# A nanobody against a HicA family toxin

The target is a type II toxin-antitoxin system HicA family toxin from Alphaproteobacteria.

Target sequence: MARKRSLLARMKANPRADWTIADLQTLCDETGLTITSPGSGSHYKIHSPHLSGILTVPARRPIKPVYVRMLVALCESHLGERGAQE

Starting nanobody, numbered sequentially along the chain: QVQLQESGGGLVQAGGSLRVSCAASGRTSSINTVAWFRQAPGKEREFLAAMFWGGVLEYGDSVRGRFTISRDYAKNSVDLQLDGLRPEDTAVYYCAAARNMGPPEEPSTYDYWGQGTQVTVSS

Predicted complex (target, then binder):
Amino acid sequence: MARKRSLLARMKANPRADWTIADLQTLCDETGLTITSPGSGSHYKIHSPHLSGILTVPARRPIKPVYVRMLVALCESHLGERGAQE
Amino acid sequence: QVQLQESGGGLVQAGGSLRVSCAASGRTSSINTVAWFRQAPGKEREFLAAMFWGGVLEYGDSVRGRFTISRDYAKNSVDLQLDGLRPEDTAVYYCAAARNMGPPEEPSTYDYWGQGTQVTVSS
Repeated sequence: MARKRSLLARMKANPRADWTIADLQTLCDETGLTITSPGSGSHYKIHSPHLSGILTVPARRPIKPVYVRMLVALCESHLGERGAQE
Repeated sequence: QVQLQESGGGLVQAGGSLRVSCAASGRTSSINTVAWFRQAPGKEREFLAAMFWGGVLEYGDSVRGRFTISRDYAKNSVDLQLDGLRPEDTAVYYCAAARNMGPPEEPSTYDYWGQGTQVTVSS
């Protein structure tokens, strides 16, 4: 019997996988992070309503592992703050 | 405001090592990125390494494997260990800090800069 792993856990385990902007958007939607499309620009902006600071991610493929690692760190802090307020 | 002060520069022979340190003071609670750059005479500032929240690290290609960024919790500083030094590493080394996380190699990412510390590597 296999347990379903979360997108966050999969990104944390392998930031070098071929993650897409759609994957990043899905993670933000699932966790309550705000992600803003660049419109005609070249970068997405991601932030938490519970934390200061904005993560800027280039919209081009492939997404460098450093941005996946930064997003995972942001997401873990975001979920920690959200859970503590319950 | 945030003030950054580098220390640890000096003269060292090729093949040697040096540790530079960045101490931050002021309203540091909003800082989410600390980075090291260097600038040799007549050249643009070059990205060396960055530390983001959660301990996420990134290195410039020219120094990967030779330089190591770390936090010294006792001194409350962000340090750069410079190993395998070459005369081409001679430069002023700058600490930089940002409230946000963006492309680490771009100087415009950073809100605050130190005055720099000179590292000179003799042949």

All structures and binding effects described here are computed, not measured.

## CDR2 and the target helix

Round 1 changes the binder's L to T at position 57 and E to D at position 58. Relative to the starting design, predicted binding improves, and this variant becomes the running best. T57 keeps the backbone hydrogen bond to target R69. The shorter D58 still rests on target V66 but gives up the salt bridge to R69, while binder W53 gains contact with target G53. That salt bridge appears dispensable, though neither substitution can be credited alone.

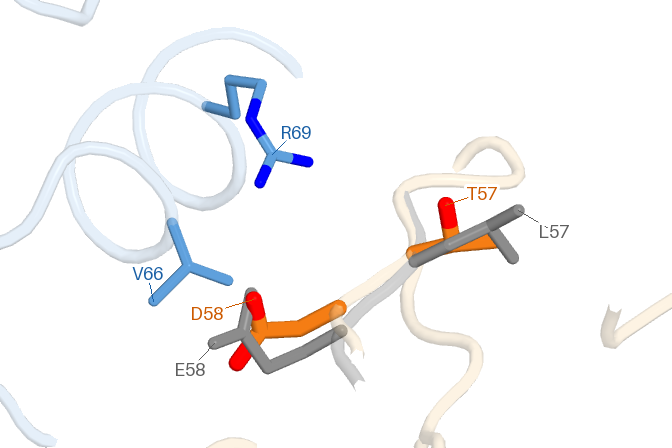
L to T at position 57 and E to D at position 58, with old side chains gray, new ones orange and target V66 and R69 blue. Only one of the repeated predictions is pictured each time, with dashes for its possible hydrogen bonds; the text counts only contacts that most of the models share.

## CDR3, CDR1 and the target strand

Round 2 substitutes G to T at position 102. The variant's affinity is estimated to be lower than that of the running best. Glycine grazes target T56, Y67 and M70, whereas threonine grazes I54 and T56, and binder W53 loses its contact with target G53. The loop may need glycine's small size or backbone freedom.

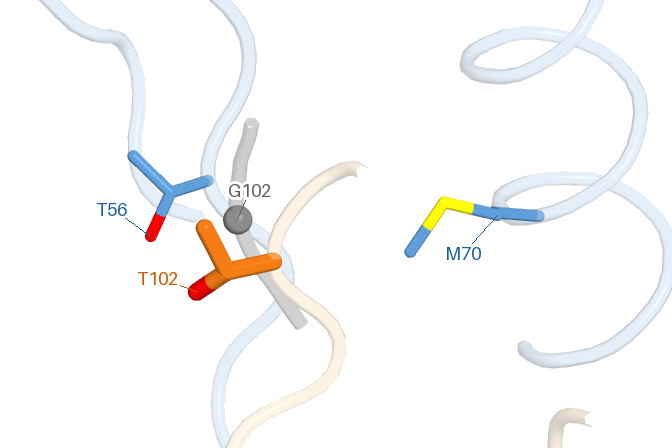
G to T at position 102, near target T56 and M70.

In round 3, the predicted outcome of N to W at position 100 is a large loss of binding. Asparagine lies against target I54 and hydrogen-bonds to its backbone; with tryptophan, the binder cannot be placed reliably. A bulky ring probably cannot reproduce the small amide's fit beside the strand.

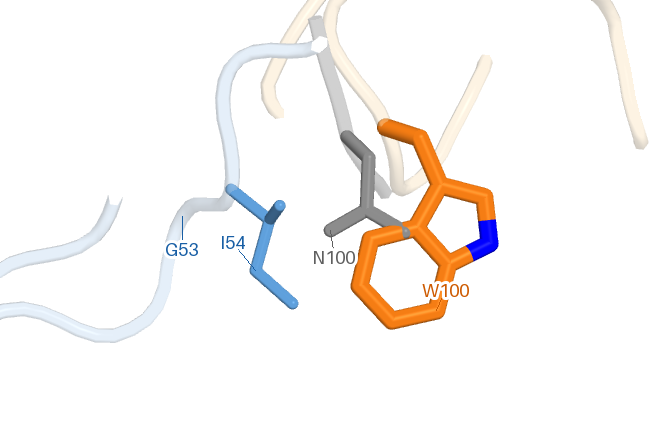
N to W at position 100, near target G53 and I54.

Round 4 pairs N to H at position 32 with D to V at position 58, and computed binding goes down sharply. Beforehand, N32 brushes target S52 and G53, and D58 rests on target V66. The variant has no dependable bound model, so the responsible substitution is unknown.

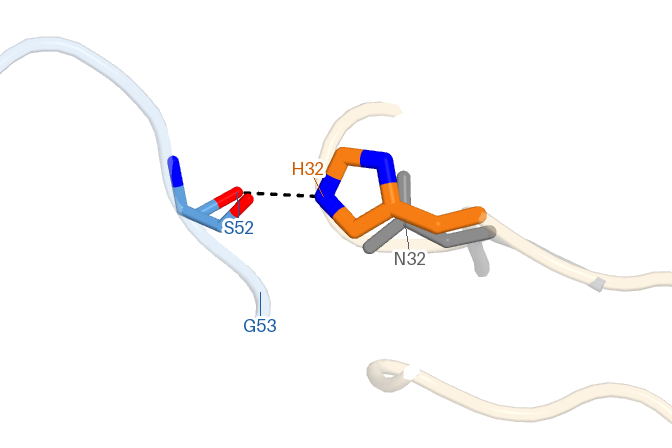
N to H at position 32, near target S52 and G53.

Round 5 introduces P to T at position 104, and predicted binding persists essentially unchanged. A glancing contact with target Y67 gives way to one with M70. Binder W53 and M101 lose their packing on target G53 and M70, respectively, at little apparent cost. The running best keeps proline.

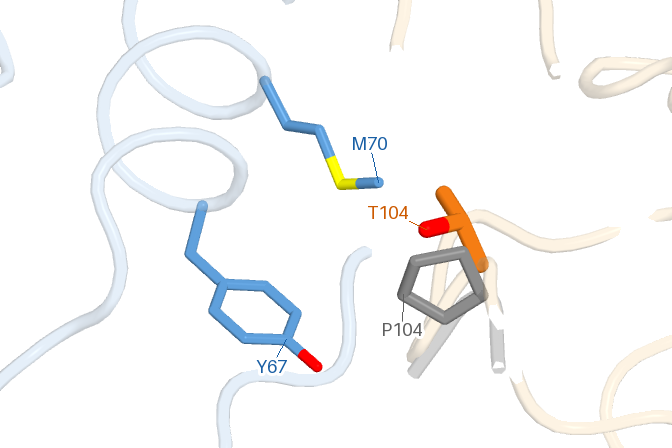
P to T at position 104, near target Y67 and M70.

## Between the target loop and helix

Round 6 substitutes W to T at position 53. Affinity is estimated to be far higher than that of the running best, and the substitution is carried forward. Tryptophan presses against target G53 and L74, while threonine only skims A73.

Elsewhere, binder N32 gains a hydrogen bond to target S52, and binder V56 and M101 gain packing on target M70 and G53, respectively. Binder F52 leaves target V66, and M101 leaves target M70. Removing the large ring plausibly lets neighbouring residues settle better, which suggests that a side chain can make contacts and still hinder the overall fit.

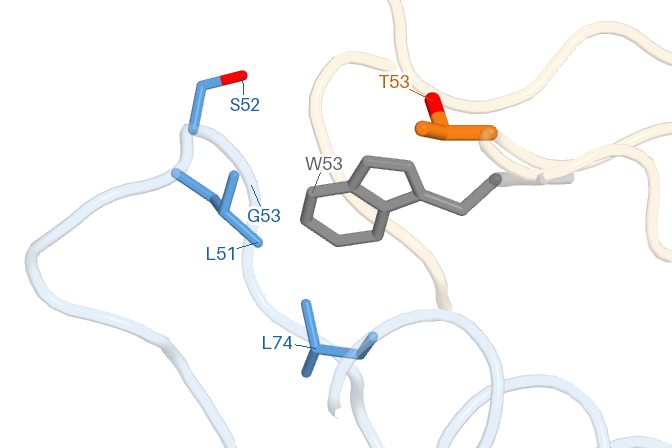
W to T at position 53, near target L51, S52, G53 and L74.

Round 7 combines N to K at position 32 with D to N at position 58. The modelled outcome is a loss of binding. K32 keeps a hydrogen bond to target S52 and adds packing on S52 and G53, and N58 still meets target V66. However, binder M101 loses target G53. That rearrangement, or the shift toward positive charge, may outweigh the added packing.

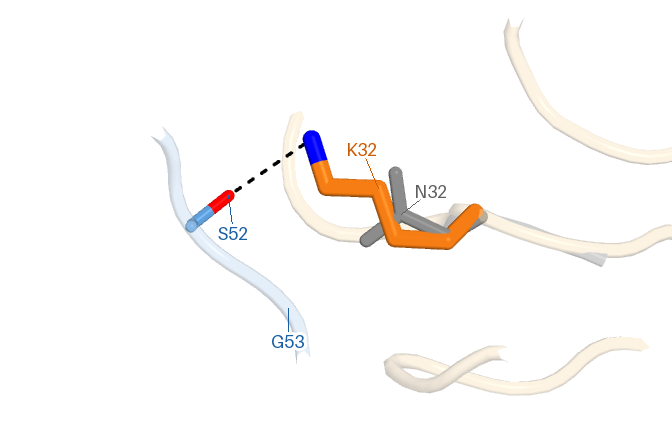
N to K at position 32, near target S52 and G53.

With V to Y at position 56 in round 8, predicted binding falls steeply. Valine sits against R69 and M70 on the target helix, and the tyrosine variant yields no trustworthy complex. The space there probably cannot hold an aromatic ring.

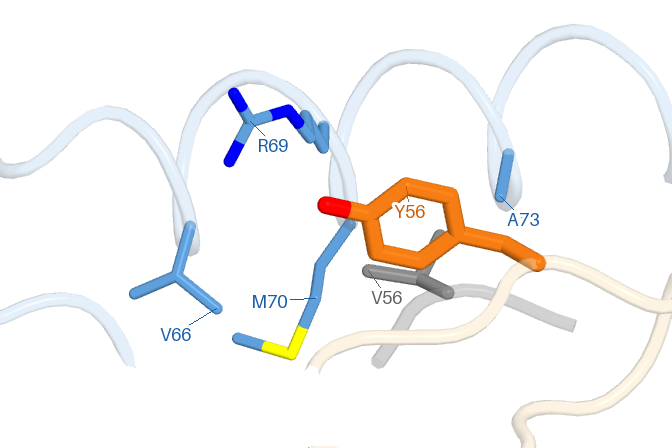
V to Y at position 56, near target V66, R69, M70 and A73.

## CDR3 and its neighbouring loops

Round 9 repeats N to W at position 100, now with T53 in the binder. Relative to the running best, predicted binding deteriorates severely. Asparagine's packing and hydrogen bond with target I54 again give way to an uncertain complex, so the change at position 53 does not seem to make room for this tryptophan.

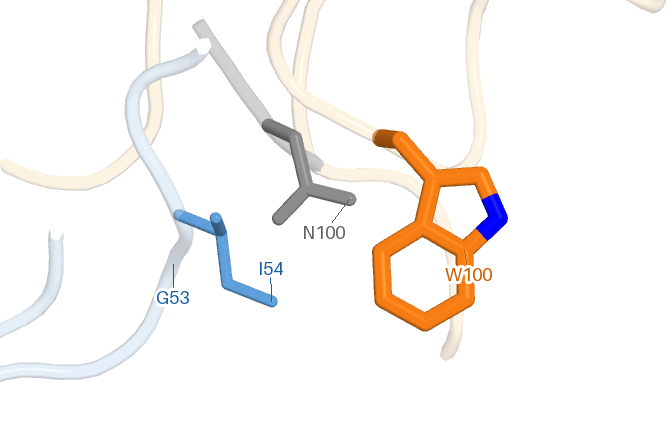
N to W at position 100, beside target G53 and I54.

Round 10 joins P to S at position 104 with E to K at position 105. Estimated affinity is lower than that of the running best. The light touch of P104 on target Y67 and the salt bridge from E105 to target K64 disappear, and neither new residue holds a steady contact. Binder P103 gains target T56, while binder M101 loses target G53. Since position 104 tolerates threonine, charge reversal opposite K64 is the likelier cause, though it is not isolated.

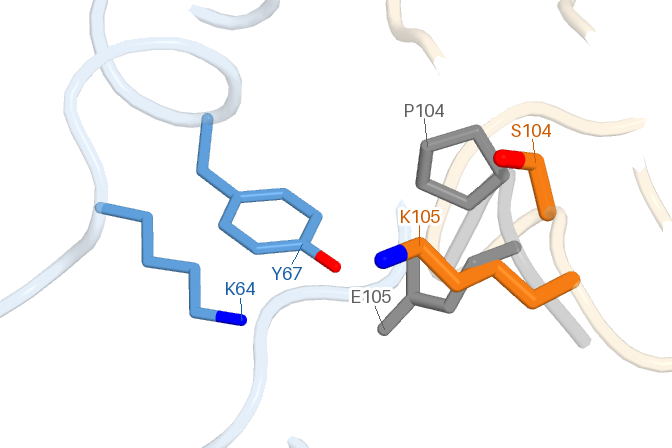
P to S at position 104 and E to K at position 105, near target K64 and Y67.

In round 11, the expected outcome of S to G at position 30 with F to A at position 52 is a loss of binding. Position 30 goes from no lasting contact to brushing target S52, and A52 still meets target M70. Binder M101 trades target G53 for M70 and L74, and binder N32 loses its hydrogen bond to target S52. Alanine may leave a gap that shifts its neighbours.

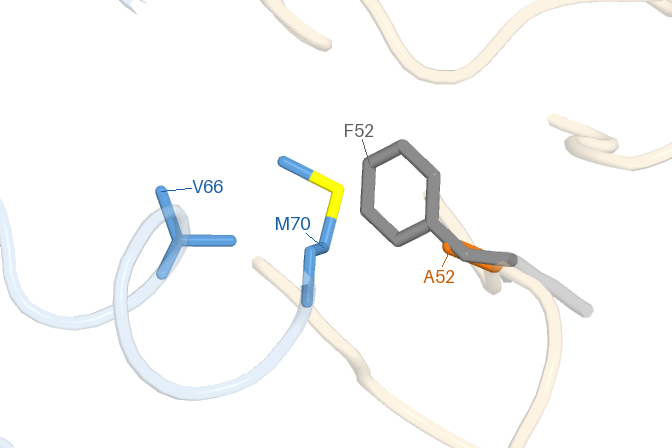
F to A at position 52, near target V66 and M70.

Round 12 brings N to S at position 32 and G to S at position 102, and computed binding drops greatly. N32 hydrogen-bonds to target S52 and G102 skims target T56, but their replacements cannot be located with confidence. The result fits a preference for glycine at 102, although either substitution could be responsible.

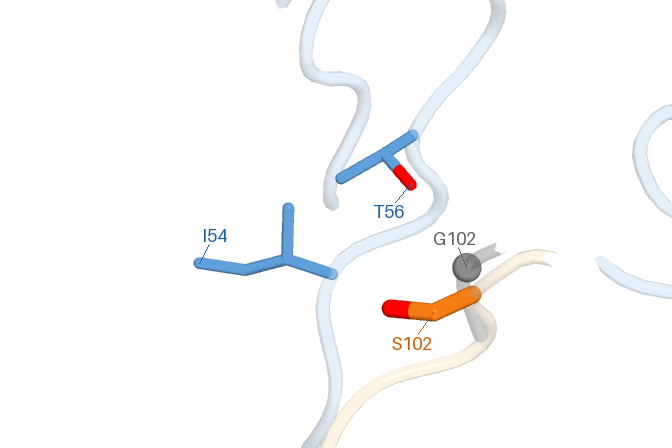
G to S at position 102, near target I54 and T56.

Round 13 introduces F to P at position 52 and R to Y at position 99; predicted binding deteriorates sharply. In the running best, F52 lies on target M70 and R99 just reaches target G53. The variant's binding mode is unresolved. Proline may distort the CDR2 backbone, but the tyrosine's effect cannot be separated.

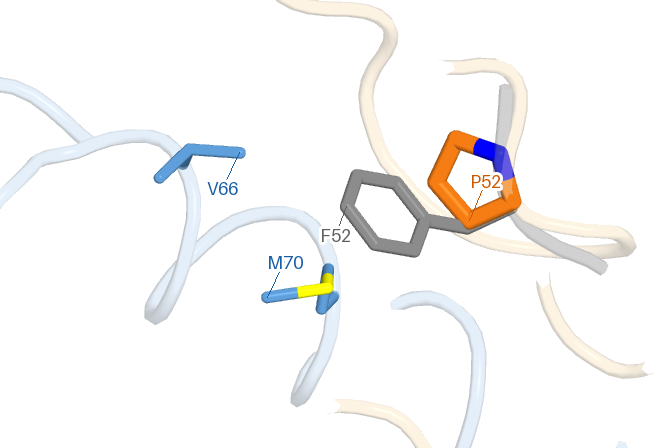
F to P at position 52, overlaid on the earlier design's pose near target V66 and M70.

## The helix face and its flanking loops

Round 14 combines V to F at position 56 with D to E at position 58. Affinity is estimated to be far below that of the running best. V56 contacts target R69 and M70, and D58 contacts target V66, whereas the variant has no reliable placement. Because the starting design accommodates E58, suspicion falls mainly on the phenylalanine.

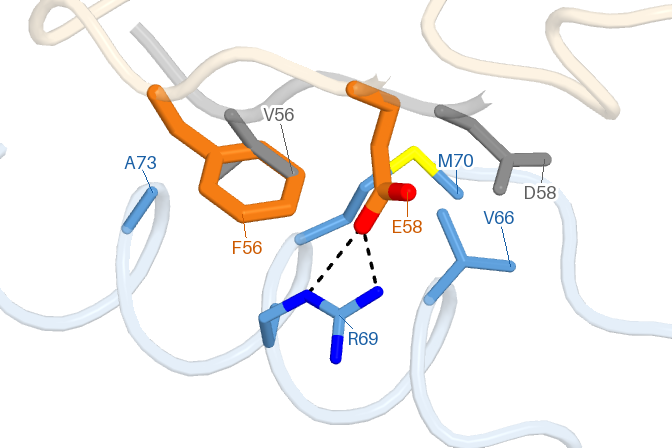
V to F at position 56 and D to E at position 58, near target V66, R69, M70 and A73.

In round 15, the predicted outcome of V to L at position 56 is a large loss of binding. Valine's fit against target R69 and M70 is replaced by no convincing arrangement. Leucine is also hydrophobic, but it is longer and branches farther from the backbone. Together with the aromatic variants, it suggests that this site selects for compact shape.

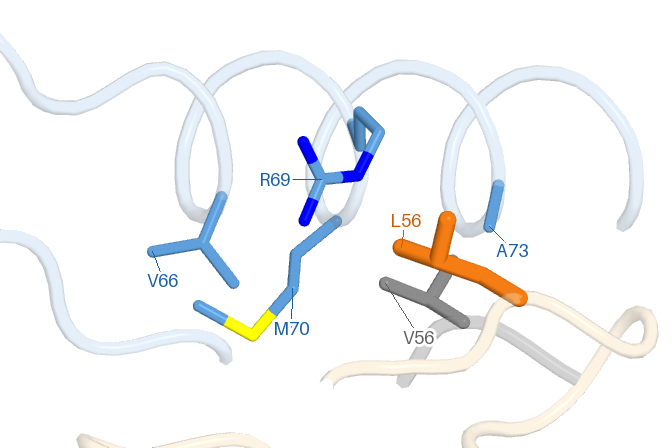
V to L at position 56, near target V66, R69, M70 and A73.

Round 16 pairs D to S at position 58 with E to F at position 105, and modelled binding goes down steeply. Packing on target V66 dwindles to a light touch from S58, and F105 merely grazes target K64 and Y67 where glutamate forms a salt bridge with K64. Weakening both sites together probably explains the size of the loss.

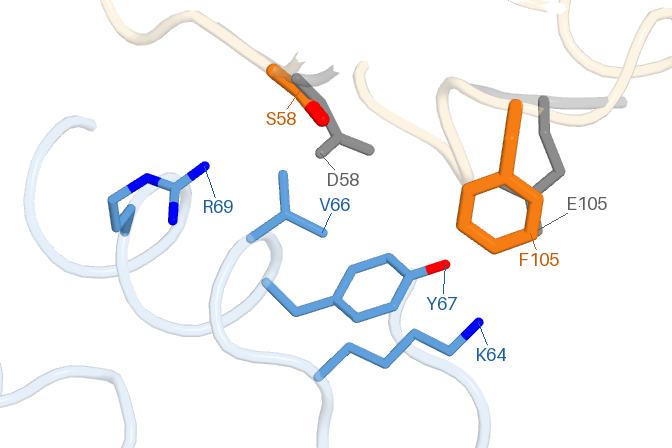
D to S at position 58 and E to F at position 105, near target K64, V66, Y67 and R69.

Round 17 introduces F to I at position 52 and T to L at position 53. Predicted binding improves, and both substitutions enter the running best. I52 retains contact with target M70, while L53 nestles against target A73 and L74, where threonine only skims A73. Binder N32 loses its earlier hydrogen bond to target S52 but is modelled bonding to that residue's backbone. Leucine may supply hydrophobic contact without tryptophan's bulk, though isoleucine may also contribute.

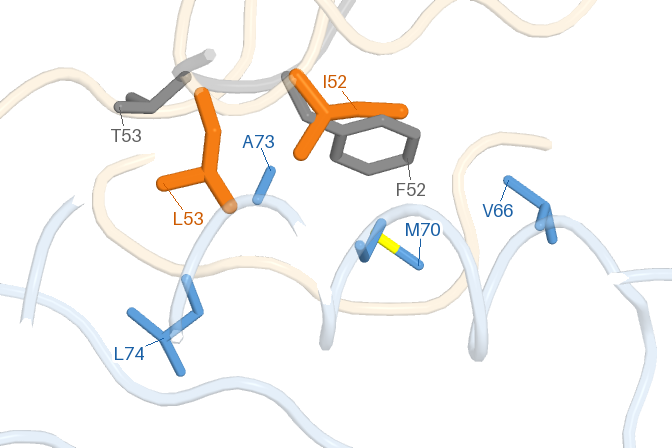
F to I at position 52 and T to L at position 53, near target V66, M70, A73 and L74.

Round 18 substitutes N to F at position 32. Estimated affinity is lower than that of the running best. The hydrogen bond to the backbone of target S52 is exchanged for packing on target G53. Binder V56 loses target M70, and binder M101 trades packing on target G53 and I54 for M70. The ring cannot replace the polar bond and seems to displace its neighbours.

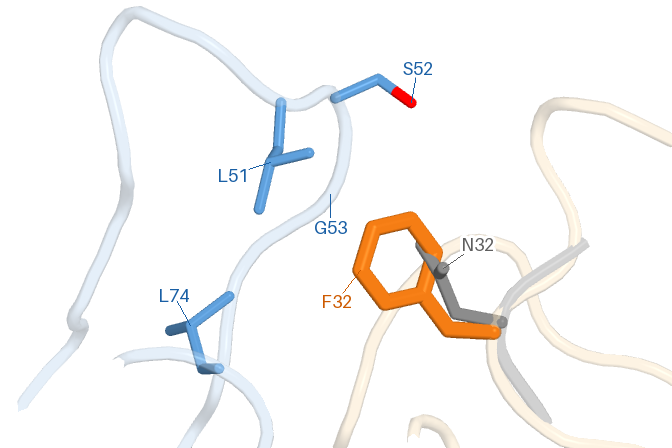
N to F at position 32, near target L51, S52, G53 and L74.

## The interface as a whole

The best design overall comes from round 17. It carries I52, L53, T57 and D58, has a confidently modelled interface, and is predicted to bind far better than the starting nanobody.

Final sequence: QVQLQESGGGLVQAGGSLRVSCAASGRTSSINTVAWFRQAPGKEREFLAAMILGGVTDYGDSVRGRFTISRDYAKNSVDLQLDGLRPEDTAVYYCAAARNMGPPEEPSTYDYWGQGTQVTVSS

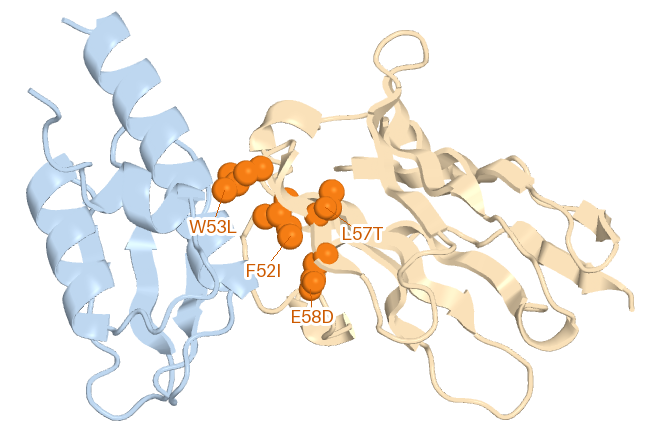
The final complex, with the target pale blue, the binder pale orange and side chains that differ from the start as orange spheres.

Along the target helix, the predictions favor aliphatic side chains of moderate size: binder I52 on target M70, L53 on target A73 and L74, and a compact V56 on target R69 and M70. Beside them, binder T57 bonds to target R69 through its backbone, and the short acidic D58 rests on target V66.

At the target strand and loops, they favor small amides at binder positions 32 and 100, which hydrogen-bond to the backbone of target S52 and I54. Binder M101, never varied, pairs its backbone with target I54 and T56 and packs along G53 to L55. Glycine appears preferred at binder position 102, as does an acid at 105 facing target K64.

The predictions argue against tryptophan at binder positions 53 and 100, phenylalanine at 32, threonine at 102 and side chains larger than valine at 56. With less certainty, because the evidence comes from paired substitutions, they also disfavor alanine or proline at 52 and removal of the acids at 58 and 105.